# Nanobody substitutions at the surface of peptidase M15

The target was peptidase M15 from Actinomycetes, possibly a single domain of it: MAGDQFLNATLEVKRKFIRRKAGEMGLTVTSEYRNDPNSFHGKNRAIDVAGAPAAMARFFRAFEPLAREKKGVRELFYDPVGAWDNFQRIPPVGGHSDHVHIAFDPPPTSS

The starting nanobody, numbered sequentially along the chain, was: QVQLQESGGGLVQAGGSLRLSCAASGSLDGVRAMGWYRQAPGKQRELVAAILSDGRTDYANSVKGRFTISRDNAANTVYLQMNSLKPEDTAVYYCNVYKRVREYLSKLYWGQGTQVTVSS

Predicted complex (target, then binder):
């Protein structure tokens, strides 16, 4: 899915795409919604995936352009490889050594 | 704003133990993770241990089974219990807080560090 297609997709289309990419890489979805008001999982706008370290790294790198280029990926965390928050690279945030965390935005409103 | 102050570092013989403390002040609403990082001379800062807002903990492979992170919410303090210390654990240890400050903005906060030196 091209970056603008992802950016403009509904939240459910984004979830389906993320789940599909995870499956293609042999990863398992381990979390979506959680009752956590300080996390995008609490807004049902985040997905955690887990599997082999090489597959998790590949998943992280596949979504990295969307985080860097402001194309709908708000957070992207995998401690061994890196972290992106609010379209900027940050140090690894901890707690993400055994999974990749991806948070995503609703499509922008047209005006 | 969050301010962090580490304490508990020092010199210890291999096999010994230390307990690091990190006192946090300022607003702690929106904390997503707290953790300990370390930096040895000539090396990059690395994550040692983290505790997430949901209570999960995570550790670097090199410290699993020897180090324990914990949090005392009443005292706004995070601890790192370091057992079975090795010379390769020698580093400056930094406390870190990652918290949401606005709906779409989180910030990292760092302490100034505390030196841990493990002699052989």
């Amino acid at each position: 899915m091209a970056g603008d297609q992802f950016l403009n997709a509904t939240l459910e289309v984004k979830r389906k795409f993320i789940r599909r990419k995870a499956g293609e890489m042999g990863l398992t979805v381990t979390s979506e919604y959680r009752n956590d008001p300080n996390s995008f999982h609490g807004k049902n706008r985040a997905i955690d995936v887990a599997g082999a370290p090489a597959a998790m790294a590949r998943f992280f790198r596949a979504f990295e352009p969307l985080a860097r280029e402001k194309k709908g990926v708000r957070e992207l965390f995998y401690d061994p490889v890196g972290a992106w928050d609010n379209f900027q690279r940050i140090p690894p945030v901890g707690g993400h050594s055994d999974h990749v965390h991806i948070a995503f935005d609703p499509p922008p409103t047209s005006s | 704003q969050v301010q962090l102050q580490e304490s508990g570092g020092g010199l210890v013989q291999a096999g010994g133990s230390l307990r690091l403390s990190c006192a946090a002040s300022g607003s702690l609403d929106g904390v997503r993770a707290m953790g300990w990082y370390r930096q040895a001379p000539g090396k990059q800062r690395e994550l040692v241990a983290a505790i997430l807002s949901d209570g999960r903990t995570d550790y670097a492979n090199s410290v699993k089974g020897r180090f324990t992170i914990s949090r005392d919410n009443a005292a706004n303090t995070v601890y790192l219990q370091m057992n079975s210390l090795k010379p390769e654990d020698t580093a400056v240890y930094y406390c870190n807080v990652y918290k949401r400050v606005r709906e779409y903005l989180s910030k990292l906060y760092w302490g100034q560090g505390t030196q841990v030196t493990v002699s052989s």

All structures and outcomes here come from computed predictions of the interface, not from measurements.

## CDR2 and the loops around it

In round 1, the L52F and D54T substitutions sharply reduced predicted affinity. The binder's Leu52 had rested against the target's Gly95, while Asp54 only grazed the target's Arg34. The variant could not be placed reliably, so its contacts were unknown. A rigid ring may have fitted poorly against the glycine backbone, but the paired changes could not be judged separately.

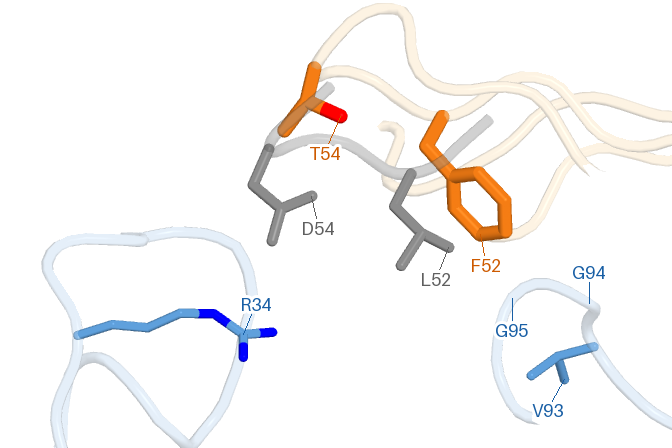
L52F and D54T near the target's Arg34, Val93, Gly94 and Gly95, with old side chains gray, new ones orange and target residues blue. These views use one predicted model apiece and draw its polar contacts as dashes; a bond that most other predictions lack is treated as absent in the text.

In round 2, S53R with R100V greatly reduced modelled binding. The binder's Ser53 had hydrogen-bonded to the target's Asp36, and Arg100 to the backbone of the target's Asn38. No dependable pose emerged. Arginine is far bulkier than serine, and valine has no side-chain donor, so either polar contact may have been lost.

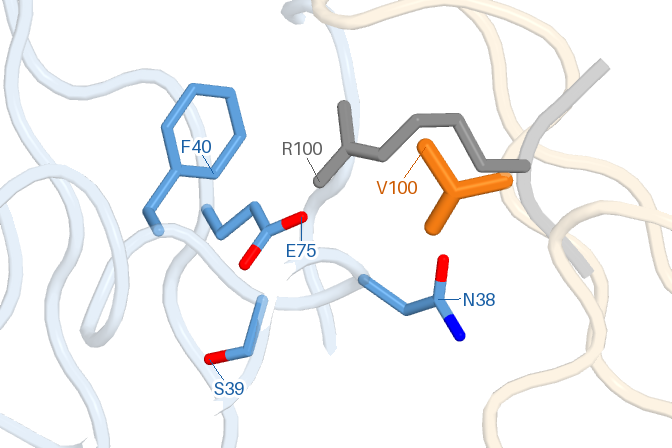
R100V, laid onto the earlier pose, near the target's Asn38, Ser39, Phe40 and Glu75.

Carrying G30P, A50G and Y98F in round 3, the binder was predicted to interact far more weakly than the best design so far, still the starting sequence. Its Gly30 had brushed the target's Asn38, and Ala50 had touched Gly94. Tyr98 had lain against the target's Phe77, Ile90 and Val93 while hydrogen-bonding to Asp85. Phenylalanine lacks the hydroxyl for that bond, although with the pose uncertain, a stiffened CDR1 or the missing alanine methyl could also have been responsible.

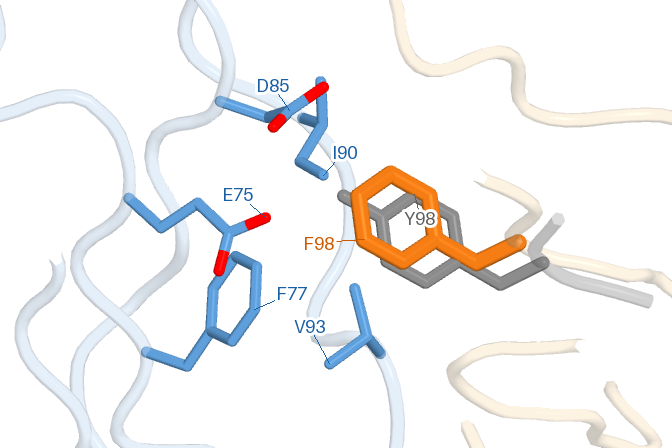
Y98F among the target's Phe77, Asp85, Ile90 and Val93.

Round 4's D58T, R100K and L108D substitutions lowered predicted affinity steeply and left the binding mode unresolved. The binder's Asp58 had touched the target's Gly95 and hydrogen-bonded to Ser97, despite sitting near the like-charged Asp79. Any relief of that repulsion was evidently not enough. Lysine may have been a poor stand-in for Arg100 at the target's Asn38, and aspartate put a charge where Leu108 had met the target's nonpolar Pro91.

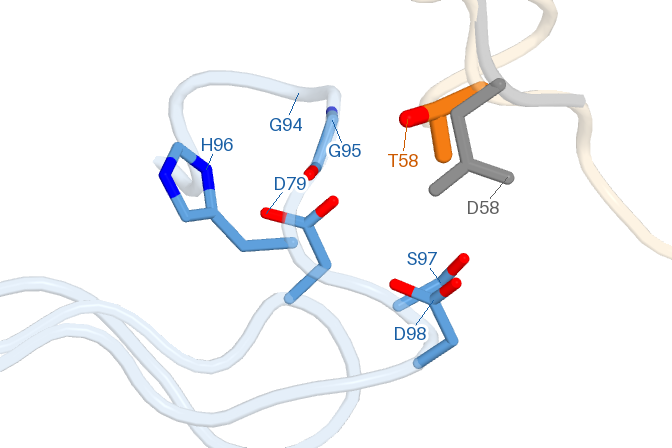
D58T, laid onto the earlier pose, near the target's Asp79, Gly95 and Ser97.

In round 5, R32Y and L52R cut computed binding drastically, with no trustworthy pose. The binder's Arg32 had leaned on the target's Asn38, hydrogen-bonded to its backbone and formed a salt bridge with Glu75. Tyrosine cannot supply that charge. Arginine at 52 also replaced the compact hydrocarbon beside the target's Gly95 with a long, charged chain.

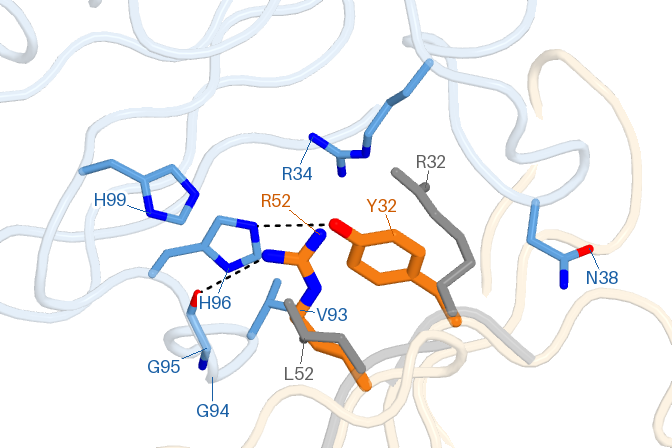
R32Y and L52R near the target's Arg34, Asn38, Gly95 and His96.

With D58Y and Y98F in round 6, the modelled interaction was again much weaker than that of the best design so far, and the placement was unreliable. The binder lost the hydroxyl that had reached the target's Asp85 and gained a large ring where Asp58 had met the target's Gly95 and Ser97. Y98F had now appeared in two heavy losses, which cast suspicion on it without isolating it.

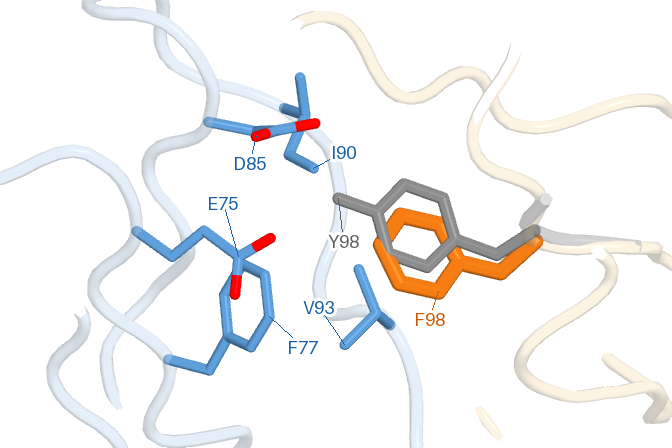
Y98F, laid onto the earlier pose, beside the target's Phe77, Asp85 and Val93.

## CDR3 near the target's Phe40 and Asn86

In round 7, the G30F and Y104D substitutions reduced predicted affinity. The binder's Tyr104 had contacted the target's Phe40 and Arg74 and made a backbone hydrogen bond to Asn86. Asp104 exchanged these for a salt bridge with the target's Arg45, and the binder's Leu105 settled against Asn86. Phe30 only skimmed the target's Asn38, as glycine had, but nearby Arg32 lost its hold on that residue, and Asp58 lost its bond to the target's Ser97. These losses may have outweighed the new charge pair.

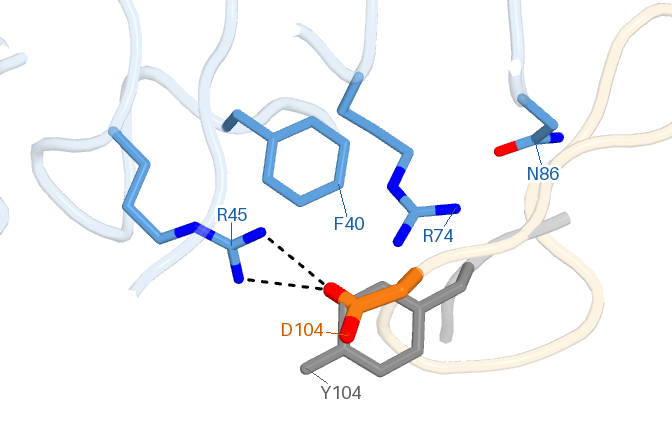
Y104D near the target's Phe40, Arg45, Arg74 and Asn86.

In round 8, R100Q with Y104S severely reduced predicted binding, and no convincing pose was found. Glutamine is shorter than the binder's Arg100 and uncharged, so it may have missed the backbone of the target's Asn38. Serine offered neither a ring for the target's Phe40 nor a charge for Arg45.

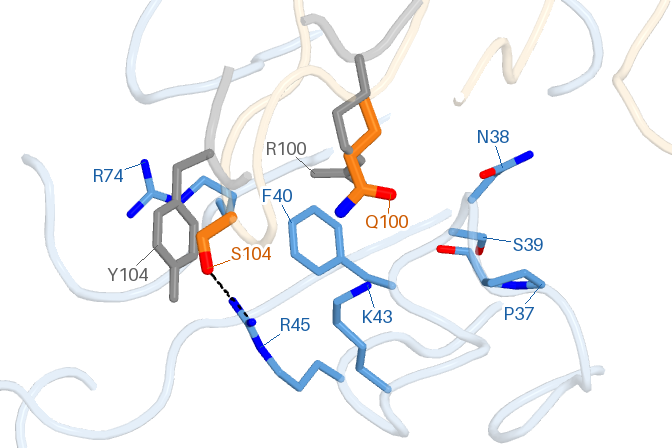
Y104S and R100Q near the target's Asn38, Phe40, Arg45 and Arg74.

Carrying T57L and L105E in round 9, the binder roughly matched the best design so far in predicted strength, and the starting sequence was kept. Binder position 57 made no lasting contact either way, and Glu105 grazed the target's Asn86 just as leucine had. The bond from the binder's Asp58 to the target's Ser97 disappeared at little apparent cost, suggesting it was dispensable.

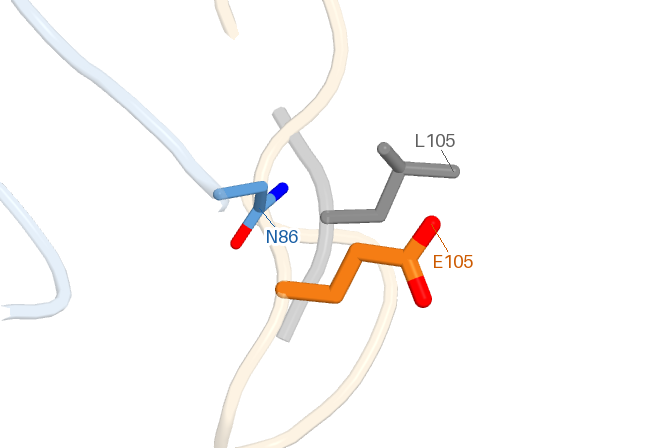
L105E beside the target's Asn86.

Round 10's M34L and Y104D substitutions greatly enhanced predicted affinity, and both were carried forward. The binder's Asp104 again formed a salt bridge with the target's Arg45, this time keeping contact with Phe40, although it sat near the target's Asp105. The binder's Leu105 moved against Asn86, while Leu52 and Asp58 gave up their respective contacts with the target's Gly95 and Ser97.

Neither methionine nor leucine at binder position 34 touched the target steadily, so any effect there was probably indirect. Unlike in round 7, the binder's Arg32 kept its hydrogen bond to Asn38. The same aspartate had thus appeared in a loss and a gain, and its value seemed to depend on the accompanying substitution.

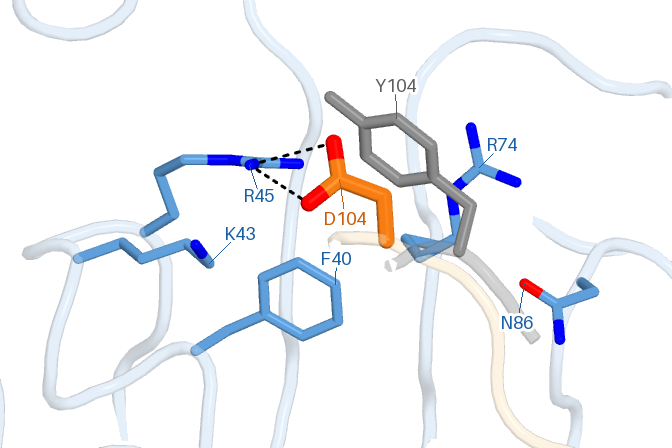
Y104D among the target's Phe40, Lys43, Arg45, Arg74 and Asn86.

## CDR1 and the polar contacts of CDR3

In round 11, G30N, D58Y and E103T sharply reduced modelled binding, leaving the pose in doubt. In the best design so far, the binder's Glu103 had formed a salt bridge with the target's Lys43, and Asp58 had hydrogen-bonded to the backbone of Gly95. Threonine removed the first charge and tyrosine the second, while asparagine may have restricted CDR1 where Gly30 had brushed the target's Asn38.

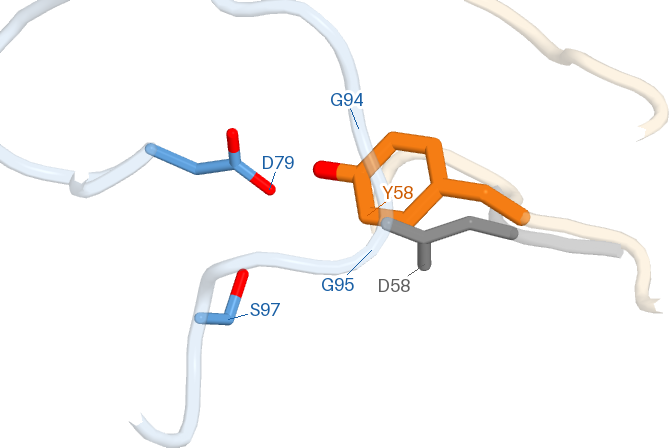
D58Y, laid onto the earlier pose, near the target's Asp79, Gly95 and Ser97.

With G30Y and R32W in round 12, the predicted interaction was weaker than that of the best design so far, and the binder adopted a different pose. Its Trp32 lay against the target's Pro91 and Val93, away from Asn38 and Glu75, which arginine had held. Tyr30 found no steady partner. The new hydrophobic contact apparently did not make up for the original arrangement.

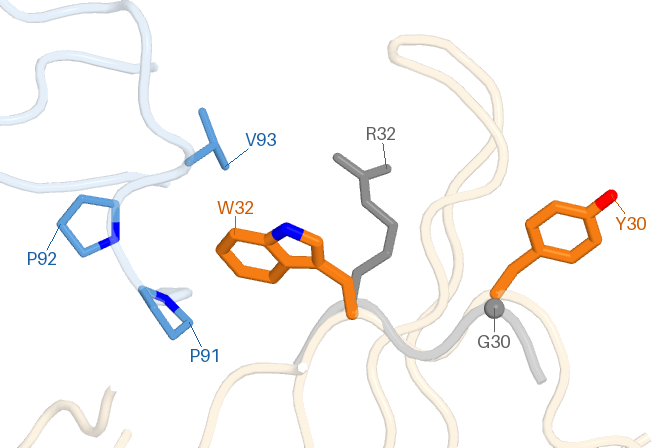
R32W and G30Y, with the old binder laid onto the new pose, near the target's Pro91, Pro92 and Val93.

In round 13, the Y98S and R100S substitutions caused a large drop in predicted affinity, and the binder could not be positioned with any certainty. Serine kept a hydroxyl at 98 but was probably too short to reach the target's Asp85 or cover Phe77 and Val93. The same shortening at 100 likely removed the hydrogen bond to the target's Asn38.

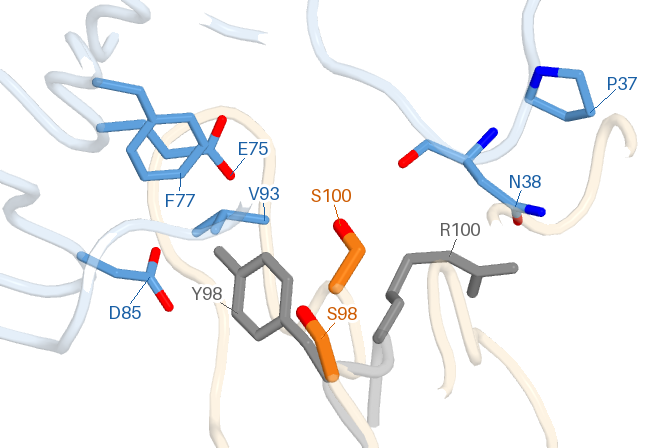
Y98S and R100S, laid onto the earlier pose, near the target's Asn38, Phe77, Asp85 and Val93.

In round 14, G30S and S106E strongly reduced computed binding and gave no reliable pose. The binder's Gly30 had only skimmed the target's Asn38, and Ser106 had bonded to Asn86 through the backbone, which glutamate could in principle also do. These contacts did not explain the loss, though an added acid near the target's Glu75 and Asp85 may have been repelled.

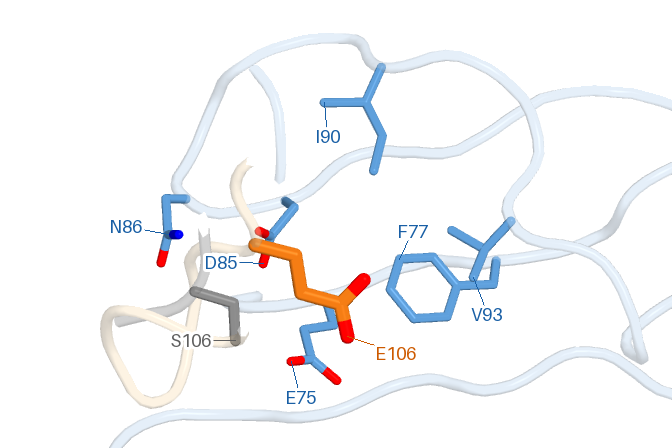
S106E, laid onto the earlier pose, near the target's Glu75, Asp85 and Asn86.

Carrying Y98P and D104E in round 15, the binder was predicted to bind far more weakly than the best design so far, with its placement unresolved. Proline removed the ring and hydroxyl that had met the target's Phe77, Val93 and Asp85, and may have distorted the base of CDR3. Glutamate kept the charge that had paired with the target's Arg45, but the effect of its extra length could not be separated from the proline's.

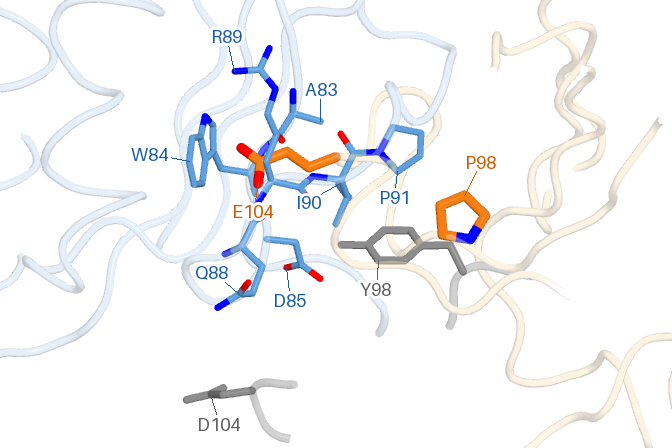
D104E and Y98P, laid onto the earlier pose, with the target's Trp84, Asp85, Ile90 and Pro91.

Round 16's R32F, Y98F and S106L substitutions greatly reduced predicted affinity and changed the pose. The binder's Phe32 met the target's Val93, Phe98 moved to Ile90 and Pro91, and Leu106 took over Tyr98's former place against Phe77 and Asp85. All found something to touch, but their predecessors' polar bonds to the target's Asn38, Glu75, Asp85 and Asn86 were gone. Those directional bonds had probably helped fix the orientation.

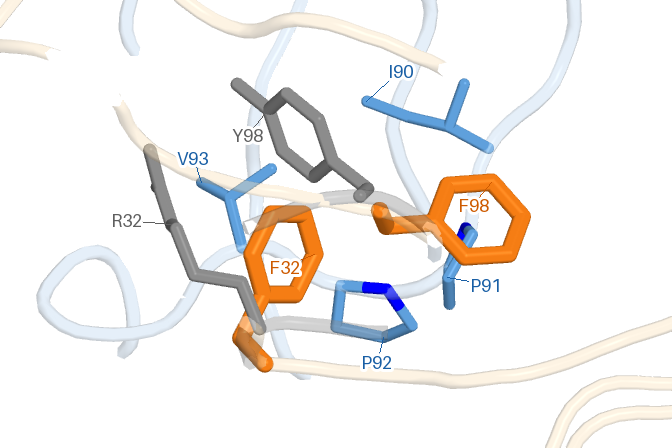
Y98F and R32F, with the old binder laid onto the new pose, near the target's Ile90, Pro91 and Val93.

## Around the target's Ile90, Pro91 and Val93

In round 17, A33S, L105K and L108M boosted predicted binding, and all three were carried forward. The binder's Leu108 had been resting on the target's Ile90, whereas Met108 spread across Ile90, Pro91 and Val93. Ser33 grazed the target's Val93 as alanine had, and Lys105 touched Asn86 more lightly than leucine. Flexible methionine covering more of this nonpolar patch was the likeliest explanation, though it was not tested alone.

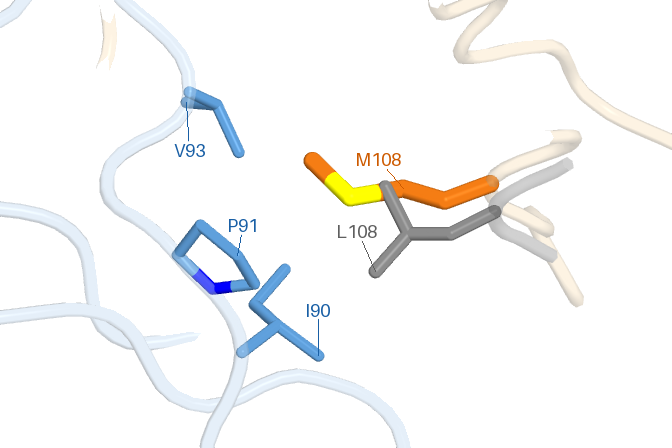
L108M against the target's Ile90, Pro91 and Val93.

With R32E, D58G and M108I in round 18, the modelled interaction was much weaker than that of the best design so far. The binder's Glu32 faced the target's Glu75 with a like charge where there had been a salt bridge, and neither Gly58 nor Ile108 kept steady contact. The pose shifted, bringing the binder's Leu47 and Ala50 onto the target's Gly94 and letting Ser33 bond to the Val93 backbone. However, the binder's Tyr37 no longer rested on Pro91, and Asp104 left Phe40 and Arg45, so the damage extended well beyond the changed positions.

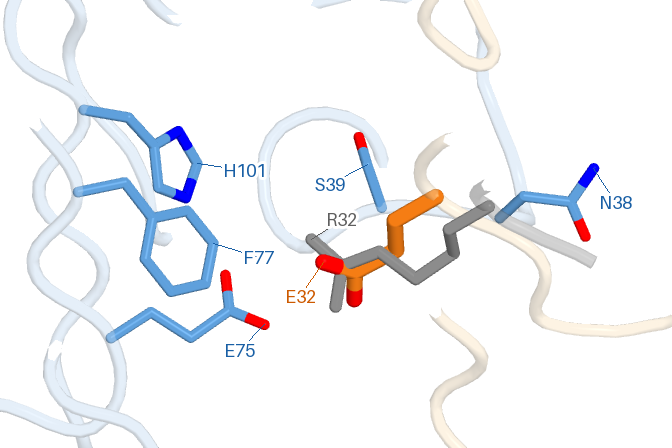
R32E near the target's Asn38, Glu75 and Phe77.

In round 19, the S33K and K105I substitutions enhanced predicted affinity, and both were kept. The binder's Lys33 lay against the target's Val93, which serine had only brushed, plausibly using the hydrocarbon part of its long side chain. Ile105 lightly touched the target's Arg74 as well as Asn86. The contact changes were modest and did not show which substitution mattered more.

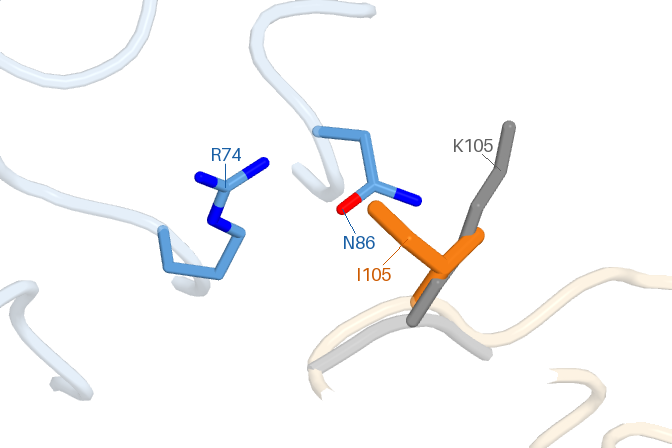
K105I near the target's Arg74 and Asn86.

## The interface as a whole

The best design overall came from round 19 and differed from the start by A33K, M34L, Y104D, L105I and L108M. It had a confidently modelled interface and was predicted to bind far better than the starting nanobody.

Its sequence was: QVQLQESGGGLVQAGGSLRLSCAASGSLDGVRKLGWYRQAPGKQRELVAAILSDGRTDYANSVKGRFTISRDNAANTVYLQMNSLKPEDTAVYYCNVYKRVREDISKMYWGQGTQVTVSS

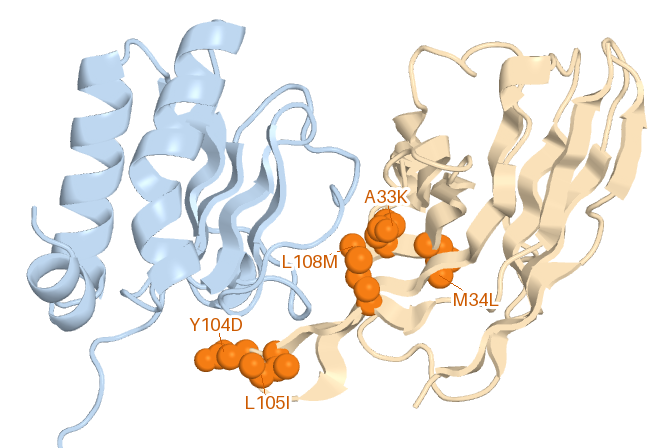
The final complex, with the target pale blue, the binder pale orange and side chains that differ from the start as orange spheres.

The predictions favored a binder that matched the target's charges and hydrogen-bonding groups. Arg32 paired with the target's Glu75 and joined Arg100 in holding Asn38. The acidic Glu103 and Asp104 faced the target's Lys43, with Asp104 also reaching Arg45 and Phe40. Tyr98 combined a ring for the target's Phe77 and Val93 with a hydroxyl for Asp85, and the backbone at 106 bonded to Asn86.

Along the target's loop from Ile90 to Gly95, they favored close nonpolar contact, supplied by the binder's Met108, Leu52, the long chain of Lys33, and framework residues Tyr37 and Trp110. The binder's Asp58 and Tyr37 added hydrogen bonds to that loop's backbone. Position 105, at the edge, tolerated both charged and hydrophobic side chains.

The predictions argued against aromatic or acidic residues at binder position 32, and against replacing Tyr98, Arg100, Gly30 or Asp58, despite the last one's proximity to the target's Asp79. Every variant that did so fared worse, though always with other substitutions present. Extra hydrophobic contact was not favored when it came at the expense of the polar anchors.